# Designing a minibinder for a Campylobacter N-acetyltransferase

The target was an N-acetyltransferase from an unclassified Campylobacter.

Target sequence: MGEKIHFNTDKASIVFESKRTYARLLTQSDFKALHEILSDERVMYNWGHGFSEAESKEWLLFQMQCFKLDGFCKFGVFNKTSQALMGCVGLNYEFIRLNNAFKERIVELGYIFSTQFWGQNYAFESTKACCEYAFNILNLKQIYALISADNTASIKLAKKLGMQEIGKNTLEKNELVFKLEHTKEK

Starting binder: MSLRQRIKNLYRYILDVILKQIDYYRQRIVDNDDEDSDEYKEDKRKLEFLKDMFHYFARAYFKLLSQ

Co-folded model of the target and the binder:
């Protein structure tokens, strides 16, 4: 993906924004704040544990490499008022298999937020902005969410975004597949 | 060093090798002015395969972390 396809690749540049938040690439200077979020077992419930410092470092480097390789990744989401890192929202390639179909590579929307910002609609606000970025700037035709069937909060968010449940991912135990299509445009 | 940590180190090594191969083929594609050549088309196919491998092994690695 070339530089002119990316709306903004500069270190301080905003990638997308909402009323109360903005998103940008994470850098090494964000690491301490990021690790505080990723080490929280409540935040990382669906990952099975809070991340160690080494795991958080590897996750950050992975997202940086994804951006280099794919032109998208999980971005840091910041509060416009306090400038605090609130969490991450973004896009990664993932793999699904629906029913008896062949394994398929898709673009997954995902998010992780500090517990300080739960219940205040920040996740919806920022993920909605990310969907618009995916469709209007990255020119993606569809995006997906892969959600454990017991993750009620994420299922509600996916439905609020207008995503439709299209099946189960047979590559994983108990994982639902949600899809959002960009049906606008000619 | 635990077996789990040895497996994590192996996945990290594999991912590093894949990334180096991606960089190699990306540079070859950038340097090749003839997009219709068999070499260009084959390098593009190899690059796409390597990207798939990167994401397969990266997924496996982070799934291992989640356990």

Every structure and every gain, loss or tie described here was computed rather than measured.

## F54->V/K63->Y/S66->Q

Against the starting design, which served as the first reference, F54->V/K63->Y/S66->Q likely lost heavily on binding. On the binder's second helix, F54 had rested against target F62 and L69, K63 had formed a salt bridge with target E172, and S66 had touched target W47. The variant could not be placed reliably on the target. Losing a ring, removing a charge or enlarging a small side chain could each have been responsible.

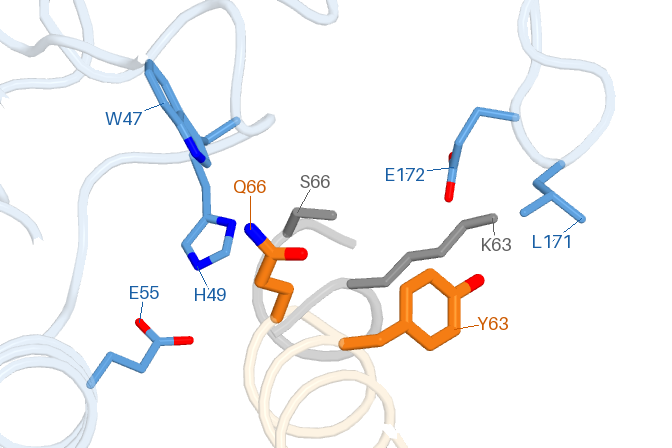
S66->Q and K63->Y near target W47, H49 and E172, with old side chains gray, new ones orange and target residues blue. In every panel, a dashed line is a polar contact in that particular model; some don't hold up in repeat predictions, and the text doesn't count them.

## Y56->L/R59->S

Y56->L/R59->S was predicted to make a better binder and became the reference. Both swaps lay on the second helix, where leucine kept the tyrosine's hydrophobic contact with target F95. Serine traded the arginine's salt bridges to target E94 and E172 for a hydrogen bond to E94, while binder K63 settled against E172. The shorter side chain may have relieved crowding, though neither swap was tested alone.

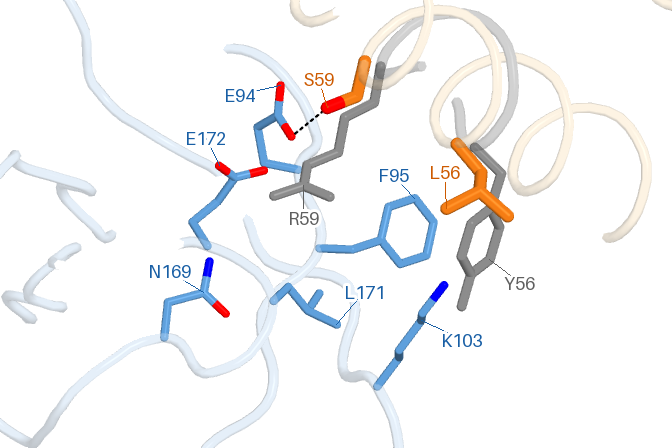
R59->S and Y56->L beside target E94, F95 and E172.

## E48->R/H55->P/A58->K

For E48->R/H55->P/A58->K, the computed call was far worse, with no dependable bound structure. Binder E48 had lacked a steady partner, but H55 had hydrogen-bonded to target D70 and nestled against Y93 and F95. Binder A58 had sat against target F62. Proline disrupts helices, and lysine is long and charged for a spot beside an aromatic ring, so either was a plausible cause.

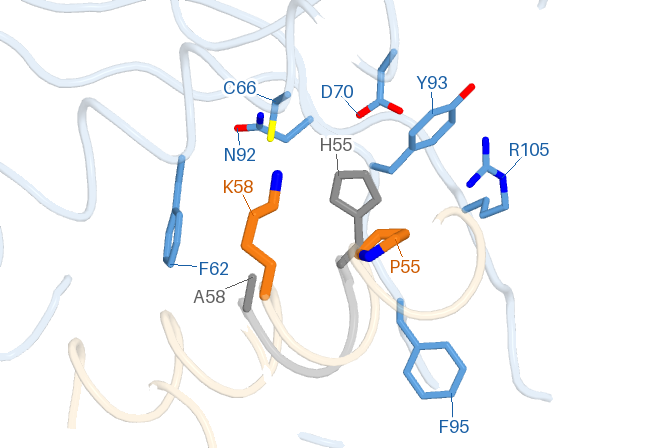
H55->P and A58->K among target F62, D70, Y93 and F95.

## F62->T/L65->S

In the predictions, F62->T/L65->S appeared to compromise binding severely. Binder F62 had lain against an aromatic patch made of target W47, W59 and F62. Binder L65 had touched target E55 and made a backbone hydrogen bond to H49. No convincing complex emerged, probably because small polar side chains could not cover the surface that the hydrophobic pair had covered.

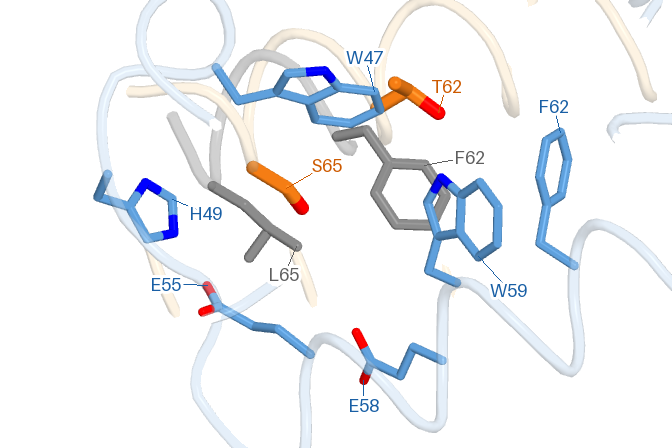
F62->T and L65->S facing target W47, H49, E55, W59 and F62.

## E48->I/Y61->I

With E48->I/Y61->I applied, predicted binding was sharply reduced, and the binder's placement became uncertain. Binder Y61 had leaned on target E58 and hydrogen-bonded to it, whereas E48 had held no lasting contact. Isoleucine cannot make that bond, and its branching near the backbone suits helices less well than leucine's shape does. The old contacts did little to explain so large a drop.

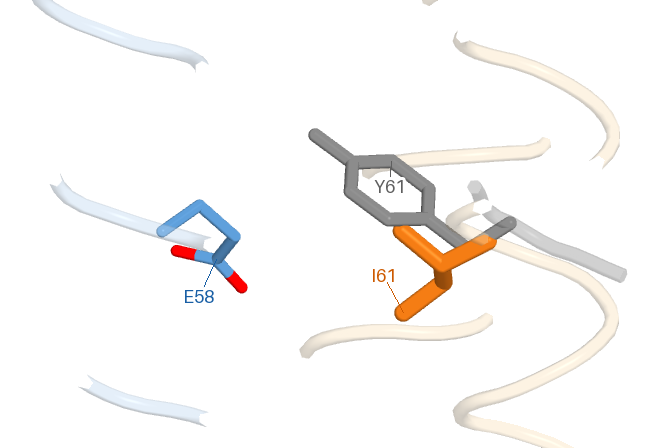
Y61->I next to target E58.

## R12->L/Y61->W

The R12->L/Y61->W variant was predicted to lose affinity. Binder R12, on the first helix, had formed a salt bridge with target E58, and Y61 had hydrogen-bonded to the same glutamate. Both replacements still touched E58, but neither bonded to it. Leaving that carboxylate without these polar partners may have cost more than a new salt bridge between binder K8 and target E55 returned.

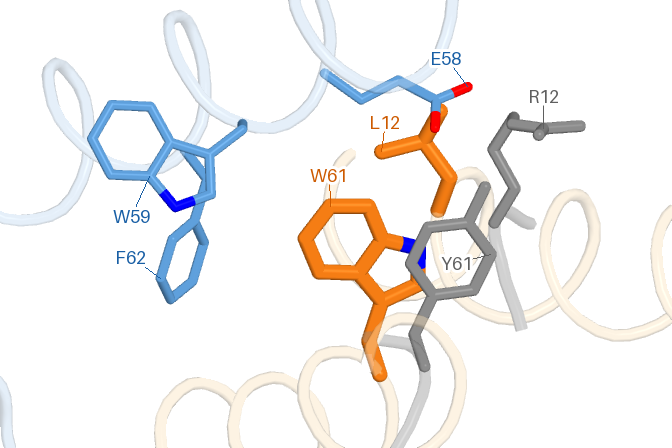
Y61->W and R12->L around target E58, W59 and F62.

## A58->N/F62->I

Against the reference, A58->N/F62->I likely lost by a wide margin on binding, and it gave no trustworthy docked structure. Both binder positions had contacted target F62, with the binder's phenylalanine also reaching target W47 and W59. Asparagine brought a polar group to this aromatic patch, and isoleucine removed a flat ring from it. Either could have spoiled the fit.

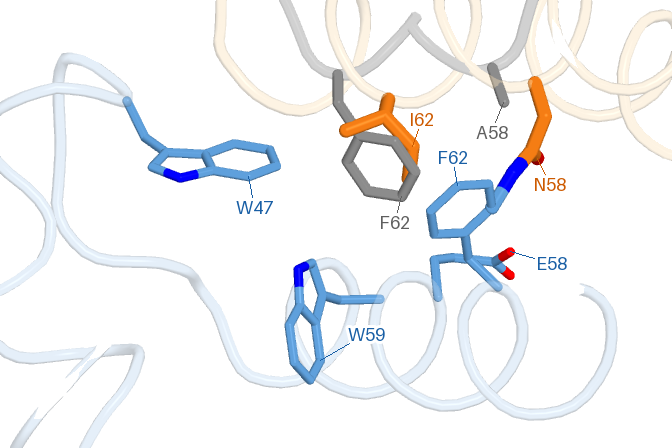
F62->I and A58->N by target W47, W59 and F62.

## F62->W/S66->A

F62->W/S66->A was predicted to make a far better binder, and both swaps were carried forward. Tryptophan kept the contacts with target W47, W59 and F62 and extended to F51 and E58. Alanine, which favors helices, still touched target W47, although binder L65 lost its backbone hydrogen bond to target H49. Fuller coverage of the aromatic patch seemed the likeliest explanation, but alanine may have contributed.

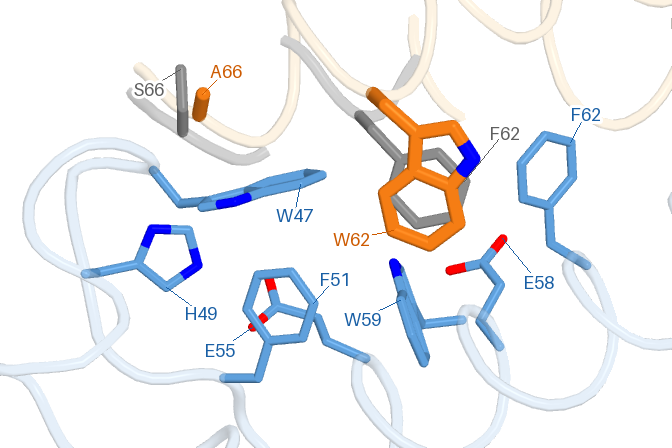
F62->W and S66->A with target W47, F51, E58, W59 and F62.

## R12->K/H55->M

For R12->K/H55->M, the computed call was far worse, and the binding geometry could not be resolved. Binder R12 now only grazed target E58, and lysine preserved its charge. Methionine, however, could not reproduce the hydrogen bond from binder H55 to target D70, or its ring contacts with Y93 and F95. That made the histidine swap the stronger suspect, though it was not isolated.

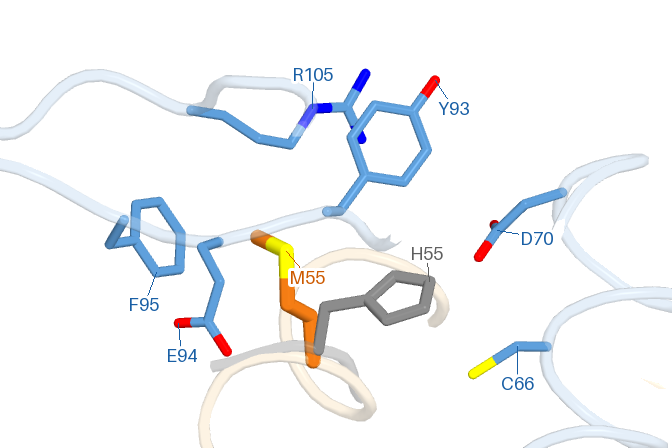
H55->M among target D70, Y93 and F95.

## Y61->L/K63->R

In the predictions, Y61->L/K63->R appeared to boost binding, and the variant became the reference. Binder K63 had paired with target E172, whereas arginine formed salt bridges with E94, E172 and E175. Its broad charged tip probably suited this acidic cluster. Leucine at binder position 61 only brushed target E58, so the tyrosine's hydrogen bond was dispensable here, and its loss alone was unlikely to explain the earlier drops.

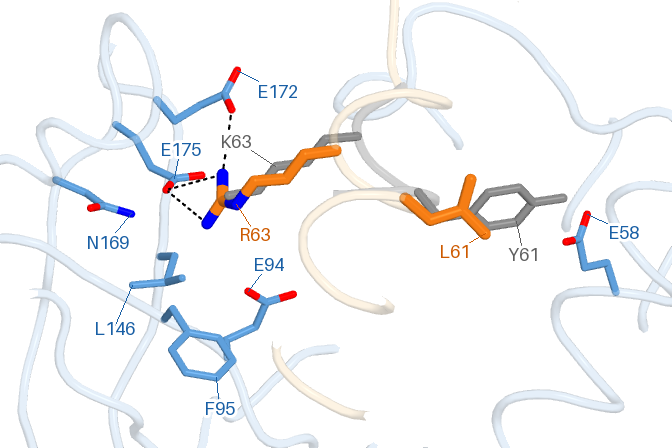
K63->R and Y61->L with target E58, E94, E172 and E175.

## Q5->E/D52->V/F54->Y

With Q5->E/D52->V/F54->Y applied, predicted binding was enhanced, and all the swaps were kept. Binder position 5 had no stable contact either way, and Y54 retained the phenylalanine's contacts with target F62, Q65 and L69. Valine gave up the salt bridge from binder D52 to target R105, only skimming R105 and F95. Binder H55 then hydrogen-bonded to R105 and pressed against it and D70.

Closer engagement of the histidine may have outweighed the losses, which also included the salt bridge from binder D23 to target K68 and the contacts of binder S59 and W62 with target F95 and W47, respectively.

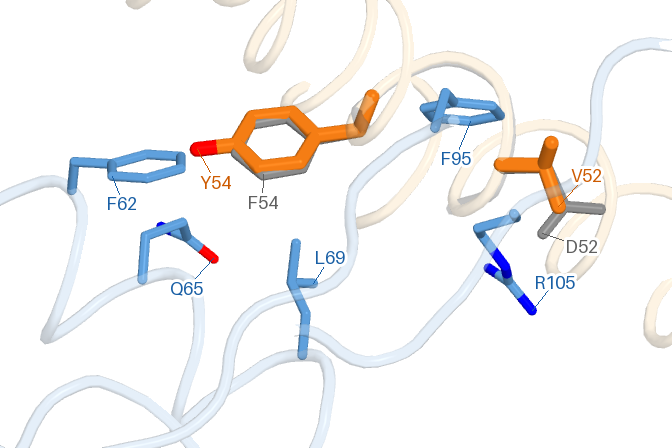
F54->Y and D52->V near target F62, Q65, L69, F95 and R105.

## V52->D/S59->R

The V52->D/S59->R variant, which restored two starting residues, was predicted to lose affinity. Binder D52 recovered its salt bridge to target R105. Binder R59 bridged to target E94 and E172 and touched F95 and L171, and binder W62 regained target W47. Yet binder H55 lost its hold on R105. The aspartate may have competed with the histidine, or R59 may have crowded binder R63 at the same glutamates. Extra salt bridges did not guarantee a better prediction.

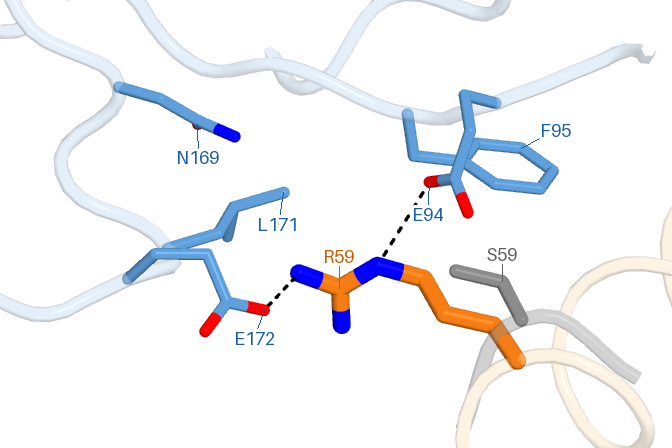
S59->R beside target E94, F95, L171 and E172.

## K8->A/L15->M/L56->Y

Against the reference, K8->A/L15->M/L56->Y likely won on binding, and it took over as the reference. On the binder's first helix, position 8 remained without a steady partner and M15 lightly touched target F62. The restored binder Y56 kept leucine's contact with target F95 and also reached K103, with a hydrogen bond. Binder L19 gained target L69, while Y54 lost target Q65. The tyrosine's reach offered the clearest explanation, hinting that the earlier gain with Y56->L/R59->S had owed more to the serine.

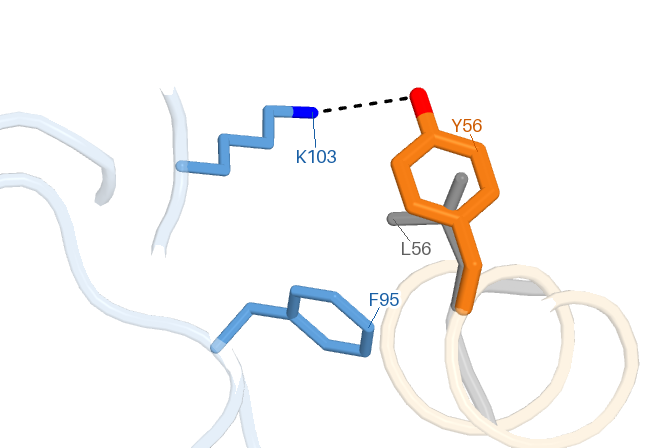
L56->Y with target F95 and K103.

## Y56->L/W62->L/R63->Y

Y56->L/W62->L/R63->Y was predicted to make a far poorer binder, with no reliable position on the target. The swaps removed binder Y56's bond to target K103, W62's ring from the aromatic patch, and R63's salt bridges and hydrogen bond to the backbone of target F95. Since leucine at position 56 had been tolerated before, the other two swaps were the likelier causes.

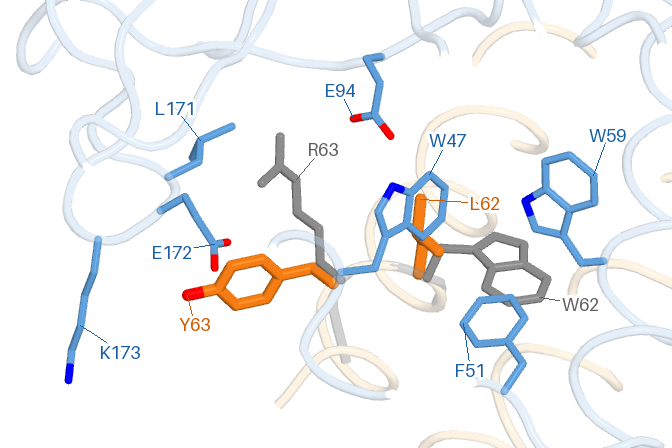
W62->L and R63->Y, laid onto the reference's pose, near target W47, F51, W59, E94 and E172.

## K51->N/R63->W/Q67->I

For K51->N/R63->W/Q67->I, the computed call was worse. Binder W63 hydrogen-bonded to target E172 but could not replace arginine's salt bridges. Binder K51 had only grazed target L69, whereas N51 hydrogen-bonded to target D70 and R105; meanwhile binder H55 lost its contacts with R105 and F95. At the binder's tail, I67 dropped glutamine's faint contact with target H49. Both the lost charge and the weakened histidine contacts may have mattered.

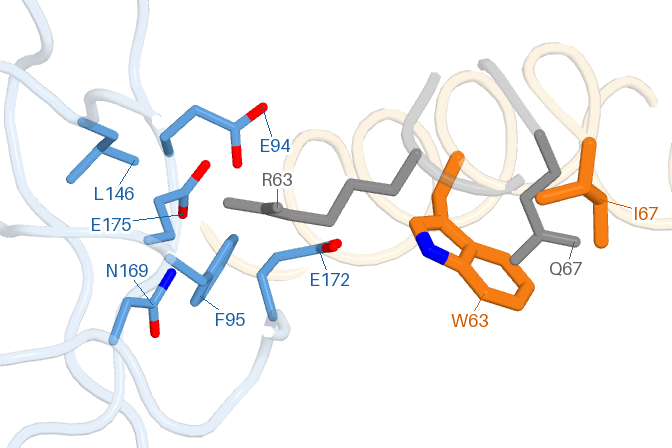
R63->W and Q67->I, with target E94, F95, E172 and E175 drawn.

## What the predictions favor

The best design was the K8->A/L15->M/L56->Y variant, predicted to bind far better than the start, with a confidently modelled interface. Relative to the start, it carried Q5->E/K8->A/L15->M/D52->V/F54->Y/R59->S/Y61->L/F62->W/K63->R/S66->A.

Final binder: MSLRERIANLYRYIMDVILKQIDYYRQRIVDNDDEDSDEYKEDKRKLEFLKVMYHYFASALWRLLAQ

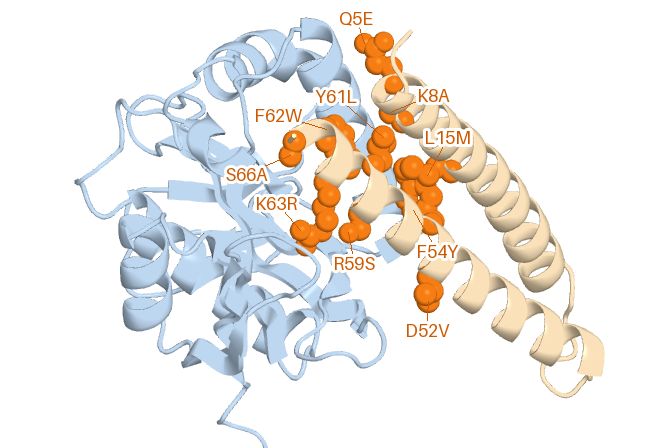
The whole final complex, with the target pale blue, the binder pale orange and side chains that differ from the start as orange spheres.

The binder's second helix carried most of the interface. The predictions favored a large aromatic, tryptophan, at binder position 62 against target F51, W59 and F62, with small A58 beside it. They favored arginine at 63 for target E94, E172 and E175, and a short polar serine at 59 for E94. Binder H55 linked target D70 and R105 while lying against Y93 and F95, with valine at 52 preferred alongside it. Tyrosines at binder positions 54 and 56 met target F62 and L69, and F95 and K103, respectively.

In support, binder L19 and I22 covered target L69, and binder R12 and E48 formed salt bridges with target E58 and R105, respectively.

Because swaps always came in groups, each preference remained an inference. The predictions argued against non-aromatic residues at binder position 62, larger polar ones at 58, aromatics at 63 and replacing H55. They also disfavored variants that added polar contacts while loosening that histidine's hold on the target.